The starting design was a 91-residue minibinder against a formyl transferase N-terminal domain-containing protein from Pseudomonadota. It sat on the target through two helices and a C-terminal loop.

Target sequence: MKITILCSSEDHPINGDLEAWVARWQGQHDIEIIRRVSQAAGGDLLFLISCSELVTKADRDRYQAALVIHASNLPQGRGWSPHIWQLLEGRTEFTVTLLEAEDAVDSGDIWHQLTCKIPEHALWDEINQNLFDAELALMDYAVQNWGALQPRPQDSSIDPSYYPKRSPADSELDPAASLQELFNSLRLADPNRFPAFFKLHGHSYKLTVEKISDD

Starting design: MEISKEDRRIIEGVRRFFRDGTEPSEDKYLEAYYFYQVLRYMIKRAKEDGASEEYIRLLERLLEMVERELEENYGFDFENLEPDFYFGLDD

Computed backbone of the complex, before any changes:
């Protein structure tokens, strides 16, 4: 198969895992990682992994299938950062869905779903790794079951729900709250991309957490 | 009638979108188009659920702001929705 992975940012933490995924399959398939949709020359599968560009029907039609991975039980949890929103709501697991890219946000037919479990003690980097492992497993599933899949529409009897895009302000902590109250927000904040912070004494302070002797 | 946590997040997201500056970009276009779709669904659901006229009017005002943004800054044609737009996973 000819497989294209579009991942817009070279700085996205999944890139190392994507390169390892390519290395595992390179003897069996023609695989490339691209950064811009204009580089999508066509083929069998297009994976849209953390894509921040408009991907039109014309772009998708260069491939037999264009697929996305979304960390919710669709049609619930459409939009941005669904795993972060769900973990903030107190969940310790969430569905990760492999679906077709479509016109309406996160509305395509479902190819497969997995459950991603997140321990309550896990920090942002551990959470990312569990999510990425689930995403890569769904990519394996698509390749291994190519031509045998029967995609299904999302359940129309379930009302969709939507998450907005997160902003830096969403990582603000209440300095009067206890560490226990703050822990979920604190553990989810990537200190390099979306640092947790609080305001006190007329200044802003970043706050990070690390495990001690966590082997 | 109490506004759901989900609806409050969307409403605050729309308000923040306009407060943070509006210099056109592909990212701003994607966000505006997303809000256009979501606000239309929220209005439909609110009407079906018998929400207050005050709440429905709030949502309609927000939708009008987003529609104006799409039309004026991006040339969006609401009578002939343009090609399929998609955004991938974002963390």
């Amino acid at each position: 198969m000819k497989i294209t992975i579009l991942c817009s940012s070279e700085d996205h933490p999944i890139n190392g895992d994507l390169e390892a995924w390519v290395a595992r399959w390179q003897g069996q398939h023609d695989i490339e990682i691209i950064r811009r949709v204009s580089q999508a020359a066509g083929g069998d599968l297009l994976f849209l992994i953390s894509c921040s560009e408009l991907v039109t029907k014309a772009d998708r039609d260069r491939y037999q299938a264009a697929l996305v991975i979304h960390a919710s039980n669709l049609p619930q949890g459409r939009g941005w950062s669904p795993h972060i929103w769900q973990l903030l709501e107190g969940r310790t697991e969430f569905t990760v869905t492999l679906l077709e890219a479509e016109d309406a946000v996160d509305s395509g037919d479902i190819w497969h779903q997995l459950t991603c479990k997140i321990p309550e003690h896990a920090l942002w980097d551990e959470i990312n790794q569990n999510l990425f492992d689930a995403e890569l497993a769904l990519m394996d599933y698509a390749v291994q079951n190519w031509g045998a899949l029967q995609p299904r529409p999302q359940d129309s009897s379930i009302d969709p729900s939507y998450y907005p895009k997160r902003s830096p302000a969403d990582s603000e902590l209440d300095p009067a709250a206890s560490l226990q109250e703050l822990f979920n927000s604190l553990r989810l904040a990537d200190p390099n991309r979306f640092p947790a912070f609080f305001k006190l004494h007329g200044h802003s302070y970043k706050l990070t957490v690390e495990k001690i002797s966590d082997d | 009638m109490e506004i759901s946590k989900e609806d409050r997040r969307i409403i605050e997201g729309v308000r923040r979108f306009f407060r943070d500056g509006t210099e056109p970009s592909e990212d701003k276009y994607l966000e505006a188009y997303y809000f256009y779709q979501v606000l239309r669904y929220m209005i439909k659901r609110a009407k079906e659920d018998g929400a207050s006229e005050e709440y429905i009017r709030l949502l309609e005002r927000l939708l009008e702001m987003v529609e104006r943004e799409l039309e004026e800054n991006y040339g969006f044609d609401f009578e002939n929705l343009e090609p399929d737009f998609y955004f991938g996973l974002d963390d």

In the binder's first helix, R9 and R16 formed salt bridges with target E89 and D170. In the second, Y34 nestled among target G79, W80, V105, Y162 and Y163, while Q37 hydrogen-bonded to the backbone of V105. The binder's loop ran past target L54, R60 and D103. All structures and effects described here come from comparing computed models, not from measurement.

## Mutant 1: R16E

R16E was predicted to be detrimental to binding, relative to the starting design. The arginine had hydrogen-bonded to target S167 and paired with D170, whereas the mutant could not be placed reliably on the target. Repulsion between the new glutamate and D170 is a plausible cause. The starting design remained the current lead.

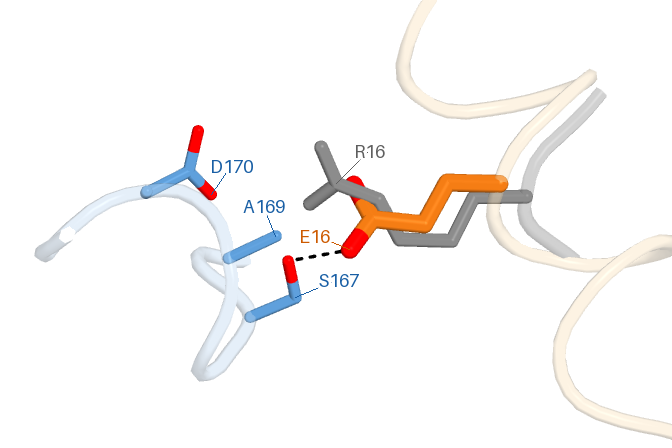
R16E near target S167 and D170, with the old side chain in gray, the new one in orange and target residues in blue. Dashes in these pictures mark polar contacts in a single prediction; a bond that most other predictions lack is treated as absent in the text.

## Mutant 2: F85A

In the model, F85A seemed favorable to binding. This loop phenylalanine had rested against target L54, while alanine only grazed L54 and E102 through A104. The contacts do not explain the gain, though a smaller side chain may have let the loop settle more easily. The mutant became the current lead.

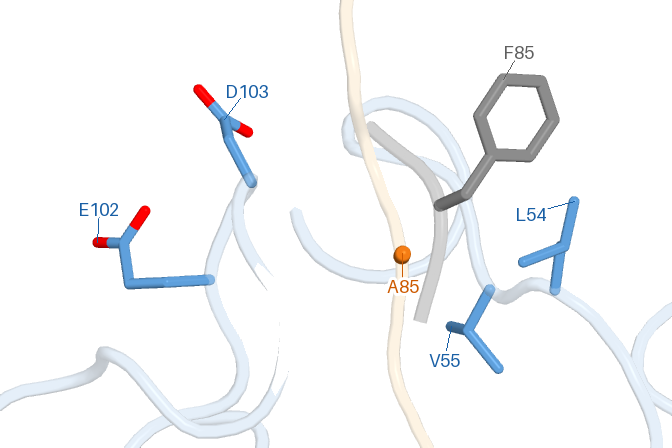
F85A beside target L54, V55, E102 and D103.

## Mutant 3: Y34H

Y34H was computed to be a large impairment. The tyrosine in the second helix had filled a largely hydrophobic site around target W80, V105 and Y162, and with histidine no dependable binding arrangement emerged. A smaller, more polar ring probably suited that site poorly. The change was dropped.

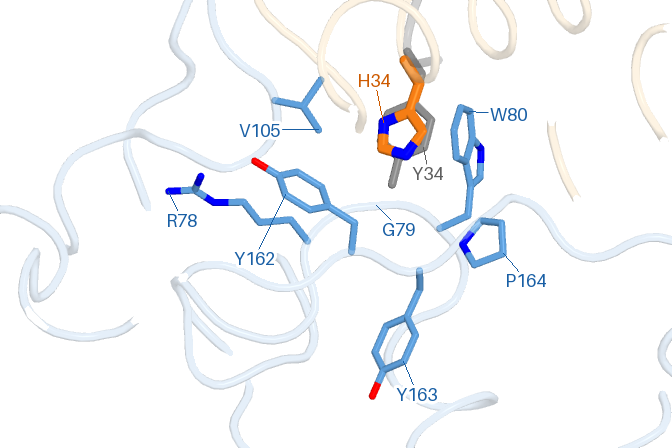
Y34H among target G79, W80, V105, Y162 and Y163.

## Mutant 4: E6S

The sequence containing E6S was predicted to bind more tightly. Glutamate in the first helix had only brushed target S161 and Y162, but serine lay against S161 and hydrogen-bonded to the Y162 backbone. A short polar side chain appears well matched to so close an approach. Elsewhere, binder R9 gained contact with target Y163, binder Q37 added a hydrogen bond to the target D103 backbone, and binder D84 no longer sat close to that residue's negative charge. E6S was carried forward.

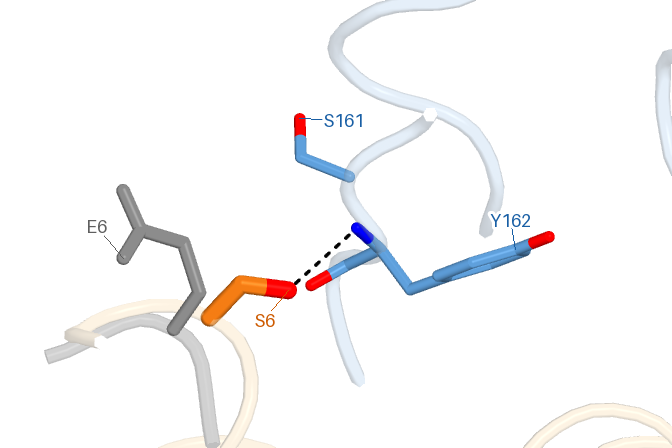
E6S next to target S161 and Y162.

## Mutant 5: R9A

For the R9A mutant, modelled affinity fell relative to the current lead. Arginine had stretched along target W85, Y163 and P164 and formed a salt bridge with E89. Alanine reached only P164, so the loss probably reflects both missing surface contact and missing charge. R9 stayed.

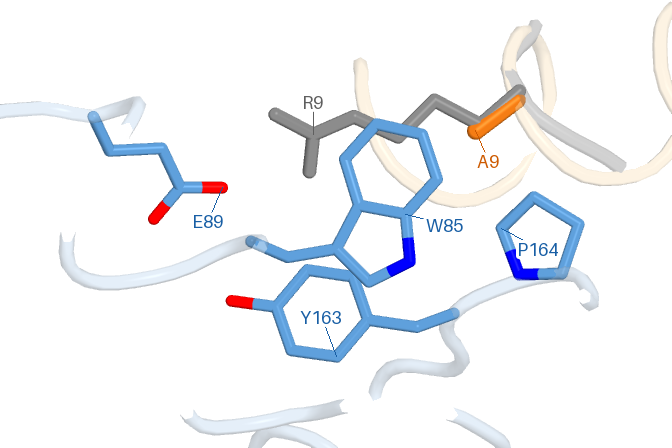
R9A with target W85, E89, Y163 and P164.

## Mutant 6: Q37V and Y41F

Together, Q37V and Y41F were predicted to be strongly detrimental. Both lie in the second helix. Valine gave up the glutamine's hydrogen bonds to the backbone of target D103 and V105 and found no lasting contact, while phenylalanine met target P160 and Y162 as tyrosine had. That points toward Q37V, although the changes were not tested separately. Neither was kept.

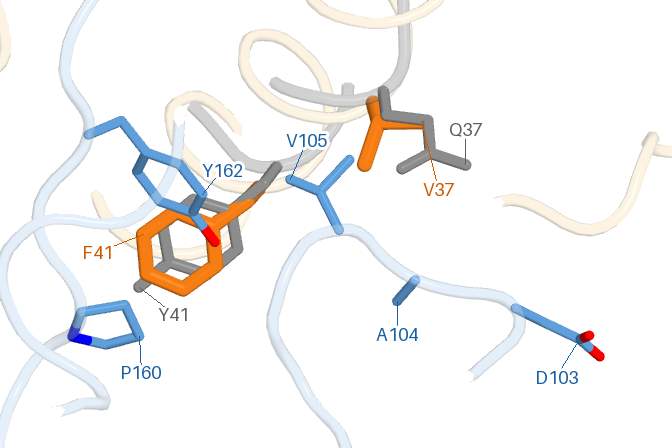
Q37V and Y41F with target D103, V105, P160 and Y162.

## Mutant 7: R9E

Placed in the current lead, R9E appeared highly unfavorable in the model. Glutamate still touched target P164 but lost W85 and Y163, and it set a negative charge beside E89. Binder R16 also lost its hydrogen bond to target S167. The drop was larger than with alanine, suggesting that repulsion added to the cost of removing arginine. The current lead was unchanged.

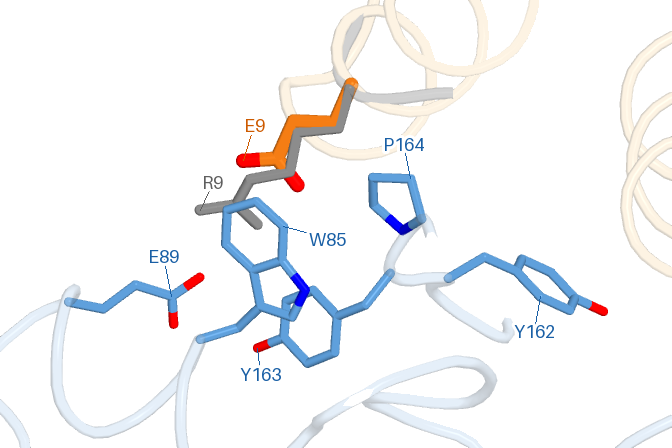
R9E near target W85, E89 and P164.

## Mutant 8: Q37Y

The prediction for Q37Y was a probable impairment. Glutamine's amide had bonded to the backbone of target D103 and V105, whereas tyrosine merely skimmed D103. Its hydroxyl, at the end of a rigid ring, presumably could not reproduce that geometry. Q37 was retained.

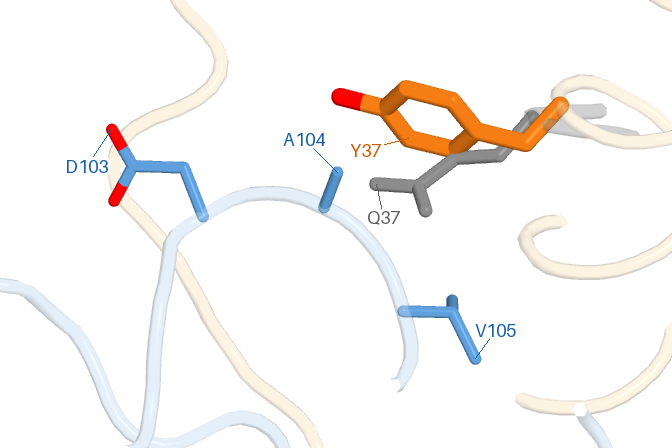
Q37Y beside target D103, A104 and V105.

## Mutant 9: Q37F

The sequence carrying Q37F was expected to bind more loosely. Phenylalanine lost the same backbone hydrogen bonds and did not engage the target consistently. Exposed backbone groups generally need a polar partner, which a hydrocarbon ring cannot supply. This change was also set aside.

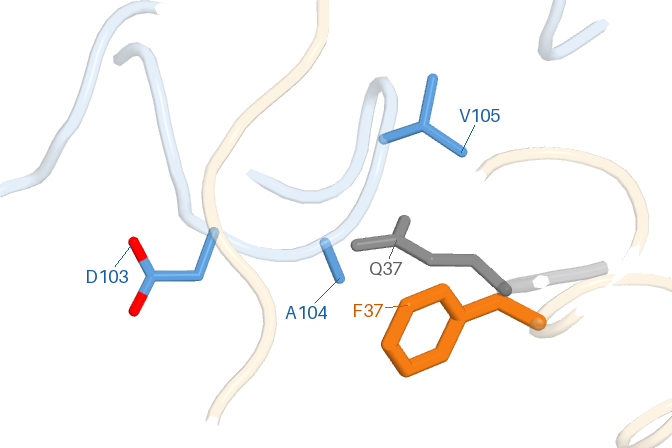
Q37F beside target D103, A104 and V105.

## Mutant 10: Y34F and F87P

With Y34F and F87P, predicted affinity rose. Binder F34 lost the hydrogen bond to the target Y163 backbone, but stayed against G79, W80 and V105 and now also met Y162 and P164. The ring therefore seems to matter more than the hydroxyl. In the loop, F87 had by then been leaning on target L54, while proline made only faint contact with E53 and L54. Proline may have usefully stiffened the loop, but neither change can be credited alone. Both entered the current lead.

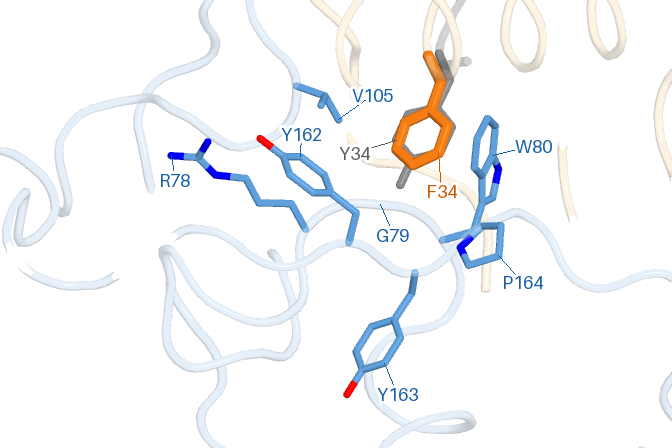
Y34F among target G79, W80, V105, Y162 and P164.

## Mutant 11: D84L and Y86L

D84L with Y86L was predicted to be neutral for binding. In the current lead, both loop residues had only glancing contacts with the target. L84 settled against target L54 and T56, L86 reached target V105, and binder L30 gained target W80. The contacts do not explain why this added packing brought no benefit. The pair was not adopted.

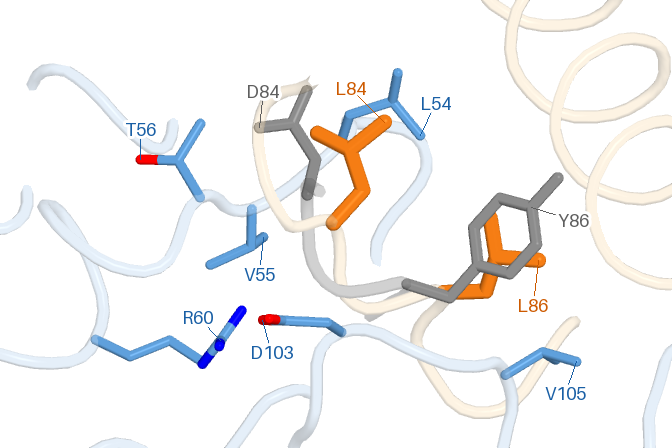
D84L and Y86L with target L54, T56 and V105.

## Mutant 12: R9V and F34M

In the model, R9V with F34M seemed severely unfavorable. No trustworthy placement on the target was found. Valine could not supply the arginine's salt bridge to target E89, and flexible methionine replaced the flat ring beside target W80 and Y162. Either or both may have been responsible, and both were discarded.

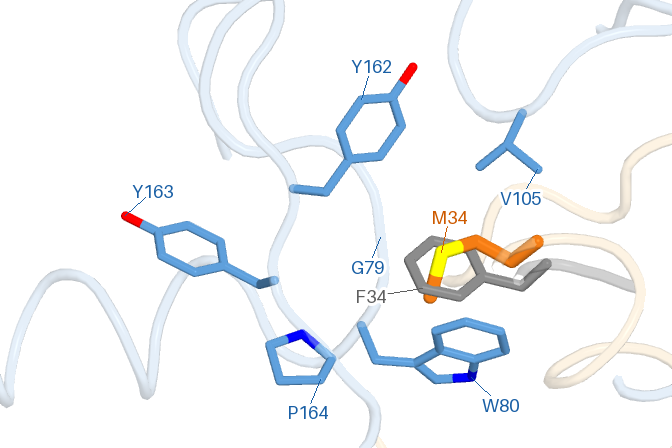
F34M among target W80, V105, Y162 and P164.

## Mutant 13: D84P and Y86L

D84P with Y86L was computed as a probable impairment. In place of weak contacts, P84 met target L54 and L86 met V105. Binder R16 gained packing against target S167, but binder S6 and Y33 lost theirs against target S161 and L54, respectively. Since Y86L had been neutral alongside D84L, proline at 84 was the likelier problem, perhaps because it restricted the loop's backbone. The current lead stood.

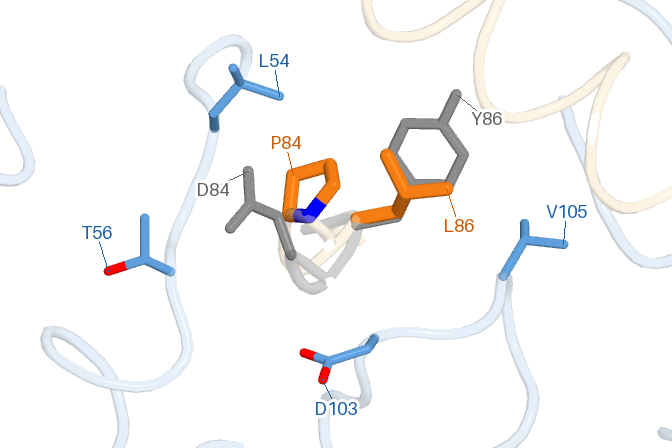
D84P and Y86L with target L54, T56, D103 and V105.

## Mutant 14: R16V

The sequence containing R16V was predicted to bind about as tightly as the current lead. Valine lost the salt bridge to target D170 and the hydrogen bond to S167, which it scarcely reached. Those bonds apparently contributed little, supporting the idea that R16E suffered from its negative charge. R16 was left in place.

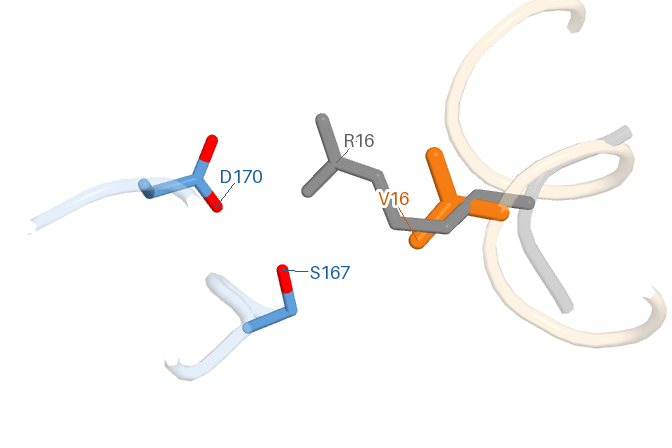
R16V near target S167 and D170.

## Mutant 15: Y29E, D84M and Y86L

For the mutant combining Y29E, D84M and Y86L, modelled affinity rose. In the second helix, E29 lay against target L54 as tyrosine had. The loop traded slight contacts for firmer ones, with M84 on target L54 and T56 and L86 on L54 and V105. Binder L30 gained target W80, and binder L89 formed a backbone-to-backbone hydrogen bond with target S81. Better coverage of the hydrophobic patch at L54 may have helped, but no single change was isolated. All three were kept.

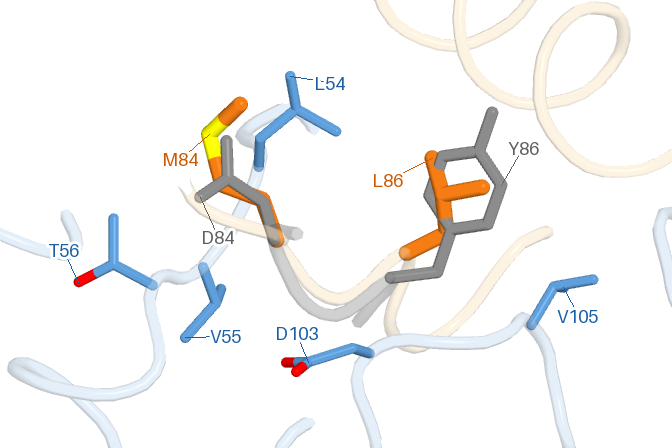
D84M and Y86L with target L54, T56 and V105.

## What the predictions favor

The best design carried E6S, Y29E, Y34F, D84M, F85A, Y86L and F87P. It was predicted to bind far better than the start, with a confidently modelled interface.

Final design: MEISKSDRRIIEGVRRFFRDGTEPSEDKELEAYFFYQVLRYMIKRAKEDGASEEYIRLLERLLEMVERELEENYGFDFENLEPMALPGLDD

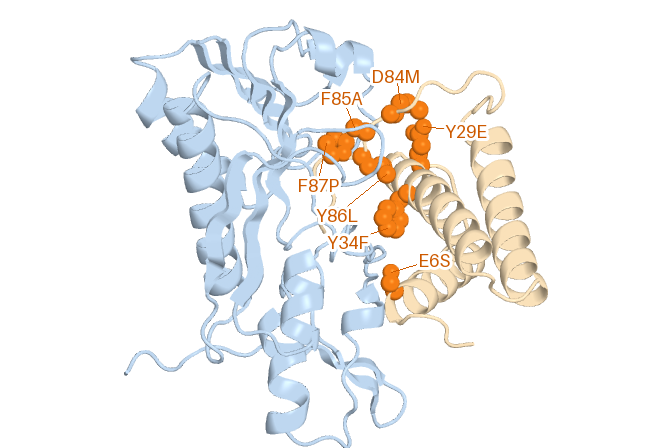
The final complex, with the target in pale blue, the binder in pale orange and side chains that differ from the start as orange spheres.

The predictions favor a binder anchored at three positions. Position 34 calls for a hydrophobic aromatic ring among target W80, V105 and Y162. Position 9 suits arginine, which can both lie along target W85 and pair with E89. Position 37 suits glutamine, whose amide reaches the backbone of target D103 and V105.

Around these anchors, the models prefer a small hydrogen-bonding residue at binder position 6 and a small side chain at 85. Methionine at 84, leucine at 86 and proline at 87 were favored only as parts of combinations, while position 16 tolerated valine. The predictions argue against acidic residues at 9 or 16, shortening 9, histidine at 34, aromatic rings at 37, and probably valine at 37 and proline at 84.